# Designing a nanobody against an ArsR family transcriptional regulator

The target is an ArsR family transcriptional regulator from Actinomycetes: MAPVADLHTVLQALADPVRLEMVRRLAAGGDGPVRCSALYDGVSKSTASHHFKTLREAGITRRSYVDGVVHHTLRRDELEEALPGVVTSIVTALD

The starting binder is a nanobody, numbered sequentially along its chain: QVQLVESGGGSVQAGGSLRLSCAASGVESIIFLMGWFRQAPGKQREFVAAILRNGDITYYADSVKGRFTITRDNAKNTMYLQMDSLKPEDTAVYYCNAYVLTASRGFSFYWGQGTQVTVSS

Folding the sequences together gives this model.
């Protein structure tokens, strides 16, 4: 599992409307894993896979499998530890 | 359209001080974060400092901690970088940037054109 990236890398990972919407839906869904297909609309599966890879490599999300189905989780506590206030403020501004 | 204008660059001897300003205009939404990057000749652009909109949360590169102070005047949409105890290795073009939440619920980075800081030994 990748470490949380530096501030600039995390902000660049969130500077895309598809990735920002993925994070918004993860934040709204509570702390549990969310099915991959519930996190995007209007883009291809391969495009969504690339976006999730960007989020995982920035340390924003982690991937898991529940009964063989890909799920994602927002790494809230780790993000707040590494970059206090950043992701929390972004998520709040989206509400 | 968001525009960022840096000012305050110049030449100073080592040990001296400069204060950079970055004024944002054309902003119709939230400037979530403002920051400074710098680029020396032949080097990649590197992070210097950043400040969130509430002003209480700041970030600094290790190389500038204790010497540089970032502040923000929300009423003027302006950010400041106080640079004390300057060293020749601080010589670079300094760029301000802003991370802006647009009305369409997207985020964008915006960059200034840069201001030169030269520190002579």
């Amino acid at each position: 599992m990748a470490p949380v990236a530096d501030l600039h890398t995390v902000l660049q990972a969130l500077a895309d409307p598809v990735r920002l919407e993925m994070v918004r839906r993860l934040a709204a869904g509570g702390d549990g894993p969310v099915r991959c297909s519930a996190l995007y609309d209007g883009v291809s599966k391969s495009t969504a896979s690339h976006h999730f890879k960007t989020l995982r490599e920035a340390g924003i999300t982690r991937r898991s499998y529940v009964d063989g189905v890909v799920h994602h989780t927002l790494r809230r506590d780790e993000l707040e530890e590494a970059l206090p206030g950043v992701v929390t403020s972004i998520v709040t501004a989206l509400d | 359209q968001v525009q960022l204008v840096e000012s305050g660059g110049g030449s100073v001897q080592a040990g001296g001080s400069l204060r950079l300003s970055c004024a944002a205009s054309g902003v119709e939404s939230i400037i979530f974060l403002m920051g400074w990057f710098r680029q020396a000749p032949g080097k990649q652009r590197e992070f210097v400092a950043a400040i969130l909109r509430n002003g209480d949360i700041t970030y600094y590169a290790d190389s500038v901690k204790g010497r540089f102070t970032i502040t923000r005047d929300n009423a003027k949409n302006t950010m400041y970088l106080q640079m004390d105890s300057l060293k020749p290795e601080d010589t670079a073009v300094y760029y301000c940037n802003a991370y802006v939440l647009t009305a369409s619920r997207g985020f964008s980075f915006y960059w200034g054109q840069g201001t030169q800081v030269t520190v002579s030994s």

The binding outcomes here rest on predicted structures, so both are computed rather than measured.

## 1. Positions 28, 29, 53 and 105

If the starting binder, our first baseline, receives threonine in place of Glu28, glycine in place of Ser29, phenylalanine in place of Arg53 and glycine in place of Arg105, binding is predicted to weaken.

Only Arg105, in CDR3, has steady target contacts. It sits near the like charge of target Arg24 but hydrogen-bonds to the backbone of Leu94. Glycine removes both the repulsion and the bond, and binder Leu52 and Tyr99 each lose a nonpolar contact. These losses may outweigh the relief, though no single mutation can be blamed.

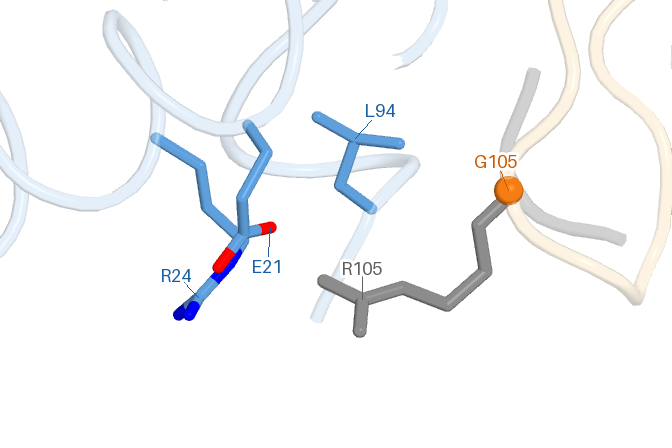
Glycine in place of Arg105 near target Glu21, Arg24 and Leu94, with the old side chain gray, the new one orange and target residues blue. Only one of the repeated predictions is pictured each time, with dashes for its possible hydrogen bonds; a bond that most other predictions lack is treated as absent in the text.

## 2. Position 109

Relative to the baseline, isoleucine in place of Phe109 gives a predicted equivalent binder.

This CDR3 ring rests against target His8, Leu11 and Gln12, whereas isoleucine only grazes Gln12 and Ala15. The ring therefore seems dispensable here. The baseline keeps Phe109.

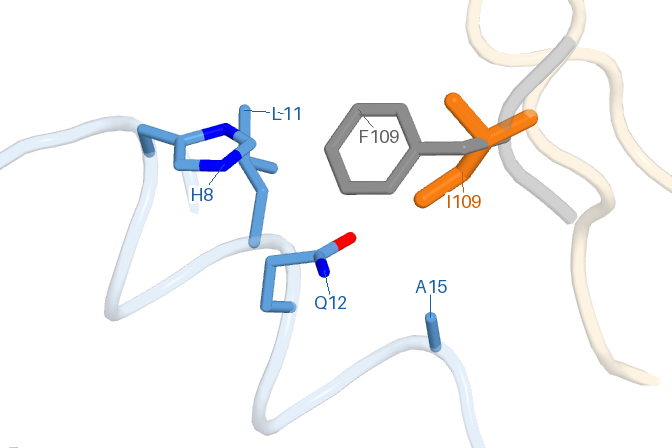
Isoleucine in place of Phe109, with target His8, Leu11, Gln12 and Ala15.

## 3. Positions 52, 59 and 105

For phenylalanine in place of both Leu52 and Tyr59, with histidine in place of Arg105, the model expects binding to fall sharply.

In the baseline's CDR2, Leu52 covers target Gly85 and Val86. Tyr59 lies among Leu7, Leu83, Pro84 and Val86 and hydrogen-bonds to the Pro84 backbone. Phenylalanine lacks the hydroxyl for that bond, but the mutant cannot be placed reliably on the target, so the cause stays open.

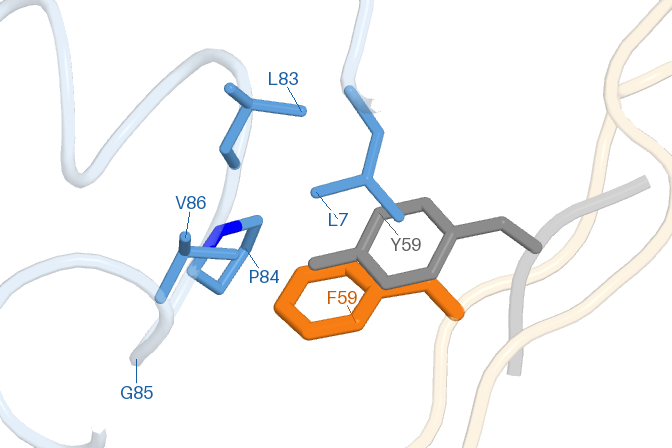
Phenylalanine in place of Tyr59, with target Leu7 and Leu83 through Val86.

## 4. Position 99

The mutant with aspartate in place of Tyr99 is predicted to lose much of its affinity.

Tyr99, in CDR3, contacts target Leu11, Ala15 and Ile90 and hydrogen-bonds to the Leu14 backbone. No dependable complex emerges with aspartate. A short, charged side chain probably cannot fill this nonpolar site, and burying it would cost favorable interactions with water.

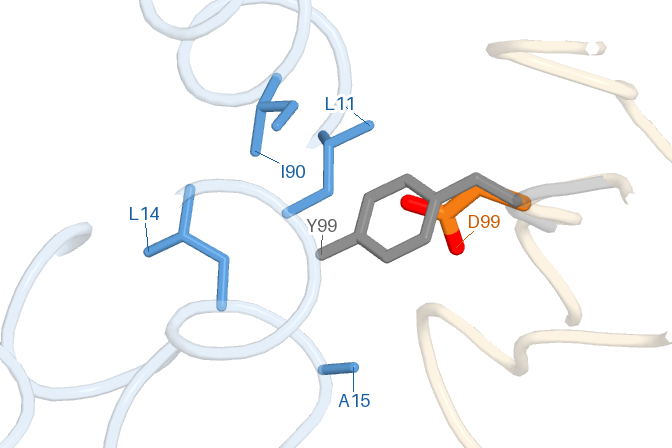
Aspartate in place of Tyr99, overlaid on the baseline pose, with target Leu11, Leu14, Ala15 and Ile90.

## 5. Position 52

Once phenylalanine in place of Leu52 is considered alone, binding is expected to decrease relative to the baseline.

The ring keeps target Val86 but trades Gly85 for Ser89. Both side chains are hydrophobic, so leucine's shape may simply suit the start of this target helix better.

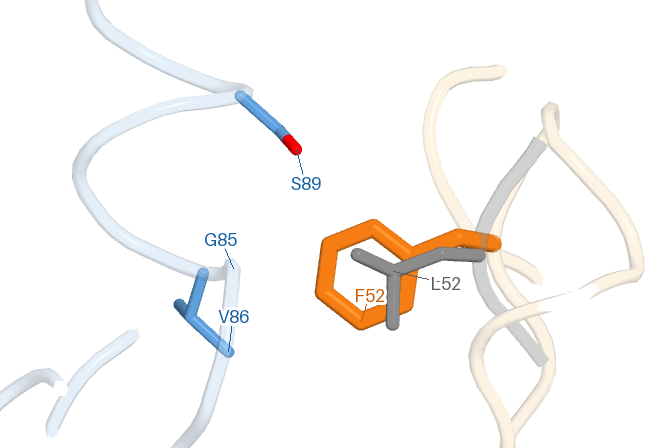
Phenylalanine in place of Leu52, with target Gly85, Val86 and Ser89.

## 6. Positions 52, 59 and 106

With glycine in place of Leu52, arginine in place of Tyr59 and lysine in place of Gly106, the binder's predicted hold on the target is weaker.

The mutant's placement is uncertain. Plausibly, glycine leaves target Gly85 and Val86 uncovered, while arginine brings charge to the nonpolar patch around Leu7. Binder Gly106 only brushes target Leu20, and the effect of lysine there is unknown.

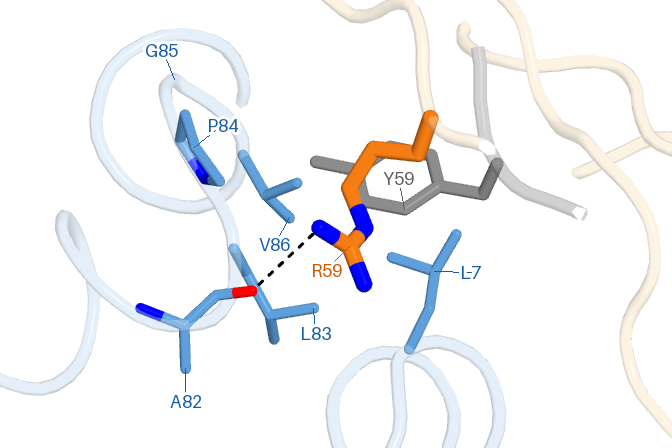
Arginine in place of Tyr59, with target Leu7 and Ala82 through Val86.

## 7. Position 57

If threonine is introduced in place of Ile57, predicted binding stays about the same.

This CDR2 isoleucine leans on target Pro84, and the smaller, more polar threonine just reaches it. The contact appears to contribute little. The starting design remains the baseline.

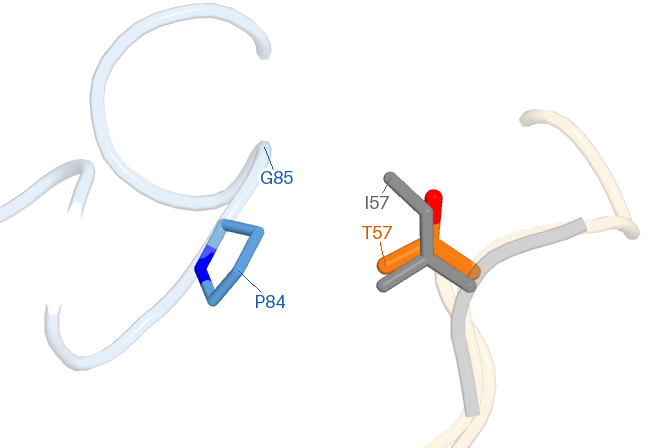
Threonine in place of Ile57, with target Pro84 and Gly85.

## 8. Position 32

Relative to the baseline, leucine in place of Phe32 makes a far better predicted binder.

In CDR1, Phe32 meets target Val86, Ser89 and Ile90. Leucine gives up Val86, but binder Ile30 now reaches target Ala93, and binder Phe107 forms a backbone-to-backbone hydrogen bond with Ala15. The smaller side chain may let the neighboring loops settle more closely. This mutant becomes the baseline.

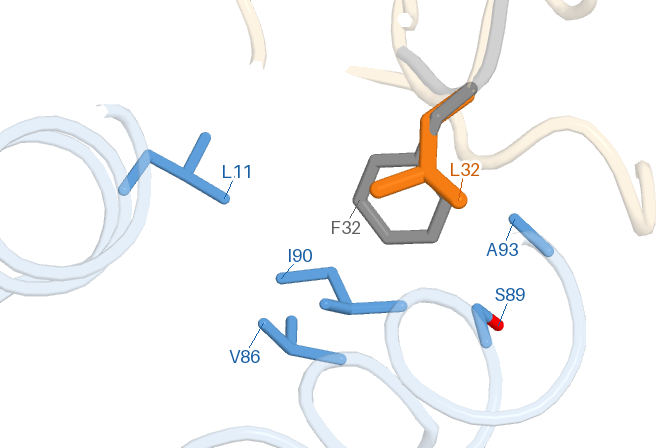
Leucine in place of Phe32, with target Leu11, Val86, Ser89, Ile90 and Ala93.

## 9. Position 99

For phenylalanine in place of Tyr99, the model expects binding to fall.

In the new baseline, Tyr99 touches target Leu11 and Ile90 and hydrogen-bonds to the Leu11 backbone. Phenylalanine keeps Leu11 and gains Ala15, but loses Ile90 and the bond. With these particular neighbors, nothing seems to make up for the missing hydroxyl.

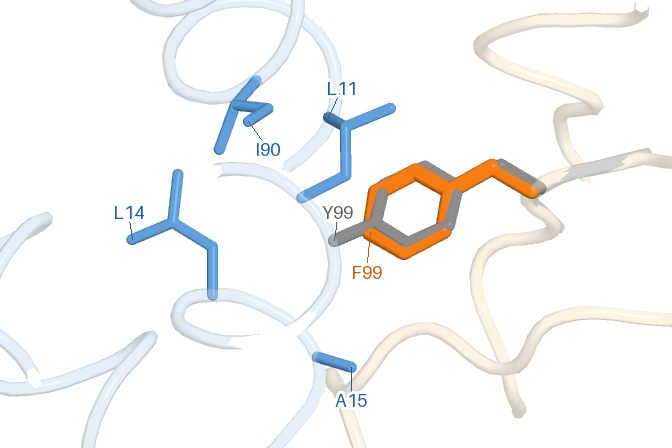
Phenylalanine in place of Tyr99, with target Leu11, Leu14, Ala15 and Ile90.

## 10. Positions 52, 57, 107 and 109

The mutant with isoleucine in place of Leu52, threonine in place of Ile57, methionine in place of Phe107 and serine in place of Phe109 suffers a large predicted loss of affinity.

The CDR2 contacts survive, but those of CDR3 thin out. Met107 touches target Leu14 and Ala15, giving up Leu20, Ile90 and the backbone bond. Ser109 makes no lasting contact, and binder Tyr99 loses its hydrogen bond. Weakening several neighbors at once may loosen the whole loop.

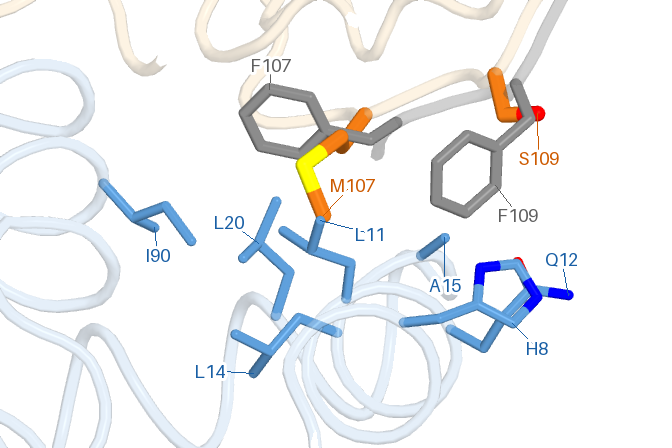
Methionine in place of Phe107 and serine in place of Phe109, with target residues including His8, Leu11, Ala15 and Leu20.

## 11. Positions 30, 32, 59 and 99

Once the binder carries leucine in place of Ile30, phenylalanine in place of Leu32, lysine in place of Tyr59 and isoleucine in place of Tyr99, binding is expected to drop far below the baseline.

This mutant reverses the favorable change at 32 and removes two tyrosines that each combine packing with a hydrogen bond. Any of these could matter, and no trustworthy structure is available to separate them.

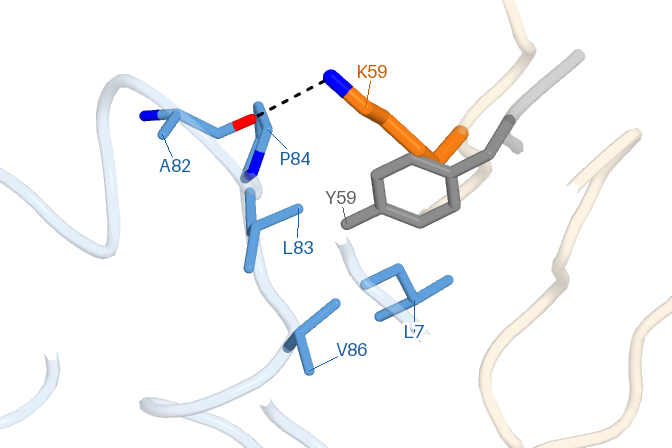
Lysine in place of Tyr59, with target Leu7, Ala82, Leu83, Pro84 and Val86.

## 12. Positions 32, 59 and 104

With glycine in place of Leu32 and asparagine in place of both Tyr59 and Ser104, the modelled hold on the target is much weaker.

The binding arrangement is again uncertain. Glycine offers no side chain to target Ser89 and Ile90, and Asn59 is probably too short and polar to cover the Leu7 patch. Binder Ser104 only skims target Pro17, making it a less likely cause.

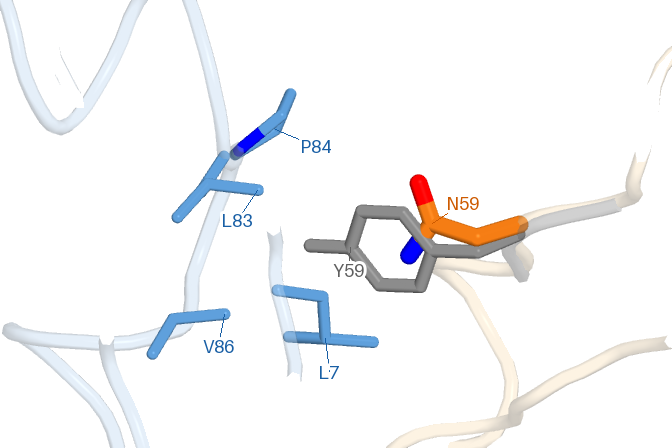
Asparagine in place of Tyr59, overlaid on the baseline pose, with target Leu7, Leu83, Pro84 and Val86.

## 13. Positions 32, 104 and 107

If the binder takes isoleucine in place of Leu32, proline in place of Ser104 and alanine in place of Phe107, binding is predicted to weaken.

Ile32 preserves leucine's contacts, and Pro104 has no steady partner. Ala107 scarcely reaches target Leu14, Ala15 and Leu20, and loses Ile90 and the backbone bond to Ala15. Too little bulk at 107 is a reasonable suspect, although proline may also reshape CDR3.

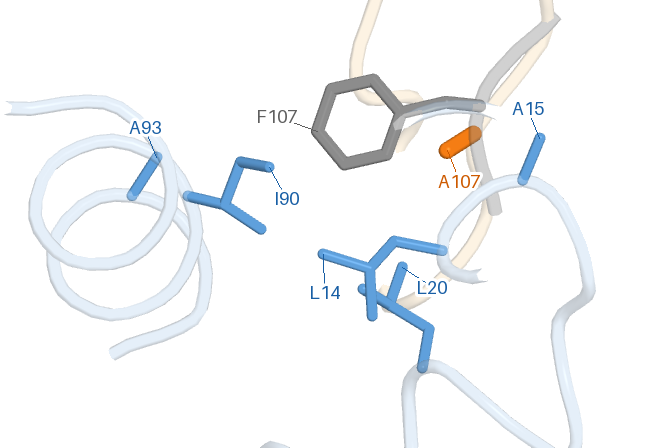
Alanine in place of Phe107, with target Leu14, Ala15, Leu20, Ile90 and Ala93.

## 14. Position 100

Relative to the baseline, isoleucine in place of Val100 yields an equally good predicted binder.

Although position 100 lies in CDR3, neither side chain contacts the target consistently, so the extra carbon presumably has nothing to engage. Val100 stays.

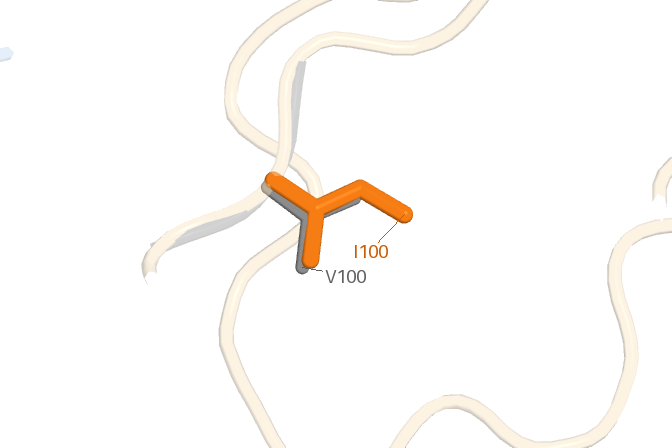
Isoleucine in place of Val100, with no target residue close enough to be drawn.

## 15. Positions 32, 99 and 106

For phenylalanine in place of both Leu32 and Tyr99, with histidine in place of Gly106, the model expects binding to fall.

Phe32 regains target Val86, while the Ala93 contact and Ala15 backbone bond gained in mutant 8 disappear. Phe99 again lacks tyrosine's hydrogen bond. Both residues are the less favored choice in earlier single mutants, and the contact of His106 with target Pro17 apparently does not compensate.

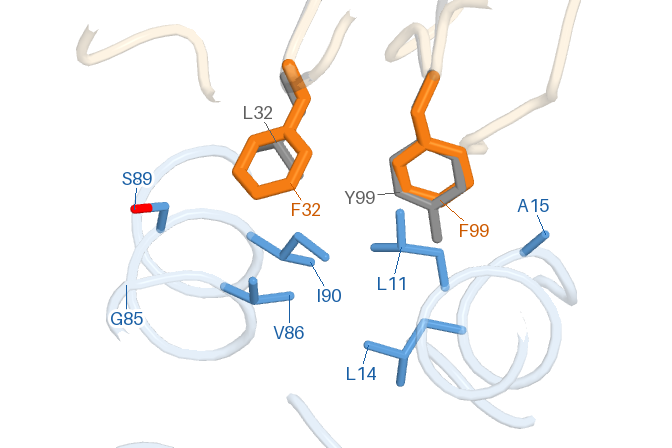
Phenylalanine in place of Tyr99 and Leu32, with target residues including Leu11, Ala15, Val86 and Ile90.

## 16. Positions 32, 99 and 109

The mutant with isoleucine in place of Leu32, phenylalanine in place of Tyr99 and glutamate in place of Phe109 is predicted to gain affinity.

Ile32 keeps target Ser89 and Ile90. Glu109 hydrogen-bonds to His8 and Gln12, polar residues that the old ring could only lean against. Phe99 now spreads across His8, Leu11, Gln12 and Ala15, and binder Leu101 reaches target Ala93 and Leu94.

Since Phe99 alone is unfavorable, its value seems to depend on its neighbors, perhaps on the room left by Phe109. All three mutations enter the baseline, with no individual credit.

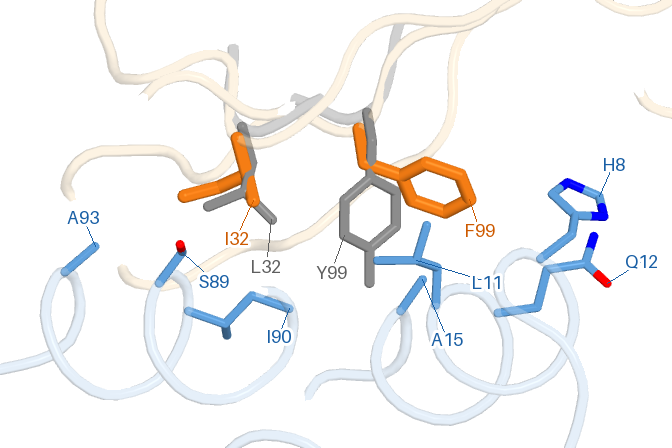
Phenylalanine in place of Tyr99 and isoleucine in place of Leu32, with target residues including His8, Leu11, Gln12 and Ile90.

## 17. Positions 52, 99 and 107

Once threonine in place of Leu52, valine in place of Phe99 and leucine in place of Phe107 are combined, binding is expected to decrease greatly.

Thr52 makes only glancing contacts around target Gly85, and Val99 hardly reaches Leu11. Leu107 keeps Leu14 and Leu20 but releases Leu11, Ala15 and Ile90. Binder Glu109 also loses its bond to target His8. Shrinking three side chains together probably leaves the interface underfilled.

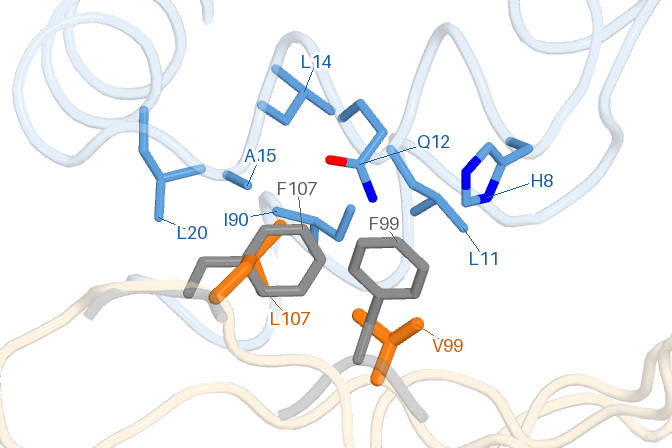
Leucine in place of Phe107 and valine in place of Phe99, with target residues including Leu11, Leu14, Ala15 and Leu20.

## 18. Positions 29, 53, 56 and 107

With glycine in place of Ser29, phenylalanine in place of Arg53, glycine in place of Asp56 and leucine in place of Phe107, the predicted hold on the target is stronger.

Positions 29, 53 and 56 have no regular target contact before or after, and Leu107 retains only target Leu14 and Ala15. Binder Arg105 no longer sits by target Arg24, which may ease repulsion, but the contacts do not clearly explain the gain. All four mutations join the baseline.

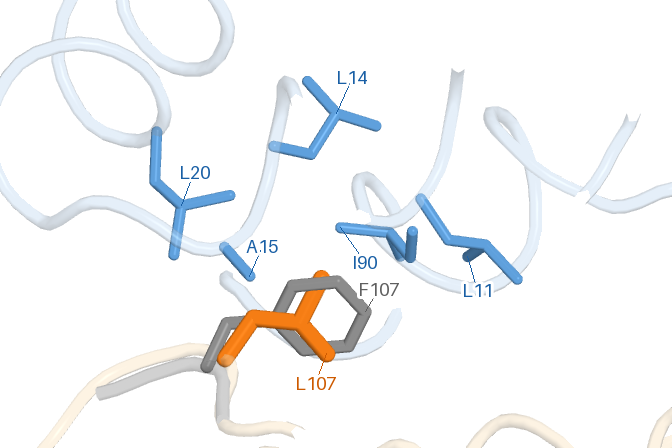
Leucine in place of Phe107, with target Leu11, Leu14, Ala15, Leu20 and Ile90.

## 19. Positions 50, 59 and 97

If the binder receives tyrosine in place of Ala50, lysine in place of Tyr59 and aspartate in place of Asn97, binding is predicted to weaken.

Tyr50, in CDR2, takes over much of the role of Tyr59, contacting target Leu7, Leu83 and Val86 and bonding to the Pro84 backbone. Lys59 bonds to the Ala82 backbone instead. However, Asp97 loses a faint contact with target His8, binder Phe99 loses Gln12, and binder Arg105 returns toward Arg24. The cause is unresolved, and the baseline stands.

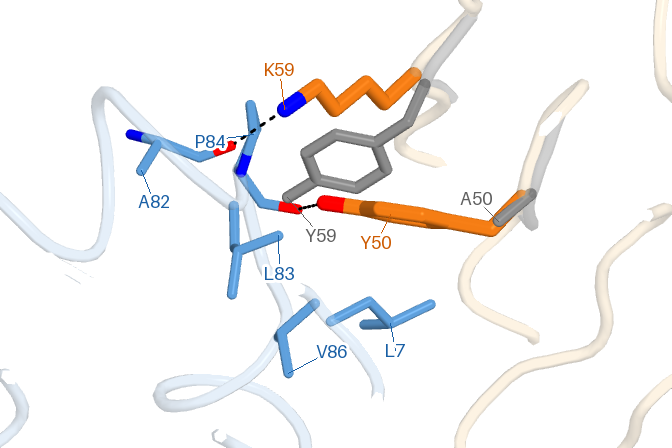
Lysine in place of Tyr59 and tyrosine in place of Ala50, with the baseline binder overlaid on the new pose beside target Leu7, Ala82, Leu83, Pro84 and Val86.

## The best design

Mutant 18 is the best overall, with a confidently modelled interface and far better predicted binding than the start. It differs from the starting binder at Gly29, Ile32, Phe53, Gly56, Phe99, Leu107 and Glu109.

Its sequence is: QVQLVESGGGSVQAGGSLRLSCAASGVEGIIILMGWFRQAPGKQREFVAAILFNGGITYYADSVKGRFTITRDNAKNTMYLQMDSLKPEDTAVYYCNAFVLTASRGLSEYWGQGTQVTVSS

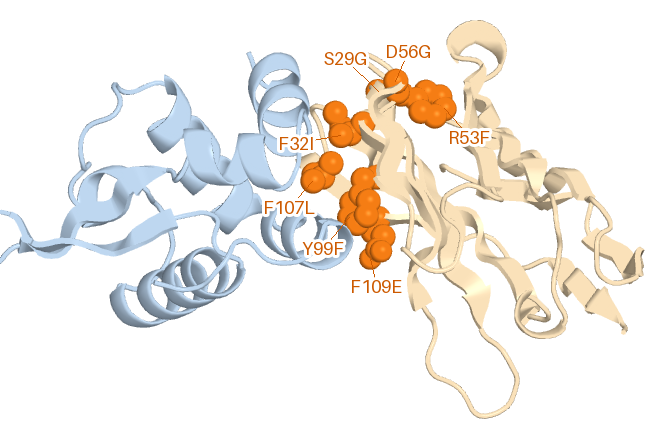
The final complex, with the target pale blue, the binder pale orange and side chains that differ from the start as orange spheres.

## What this target wants from a binder

The predictions favor hydrophobic coverage of the target's Leu7 to Ala15 and Leu83 to Leu94 stretches. In CDR2, they favor leucine at 52 and tyrosine at 59, whose ring and hydroxyl suit the patch around target Leu7 and Pro84. Every mutant altering either is predicted to bind less well, though Tyr59 is never changed alone. Binder Leu33, Phe37 and Phe47, all untested, add coverage of target Leu7, His8 and Leu11.

Position 32 favors a medium aliphatic side chain against target Ile90. Position 99 favors an aromatic ring over Leu11: tyrosine alongside Leu32 and Phe109, or phenylalanine with Ile32 and a Glu109 that bonds to target His8 and Gln12. Position 107 appears to need a sizable hydrophobe near target Leu14 and Ala15, while binder Leu101 covers Ala93 and Leu94. Positions 57 and 100 tolerate the modest changes tried.

The predictions argue against phenylalanine at 32 or 52, a short or charged side chain at 99, and shrinking several contact residues at once.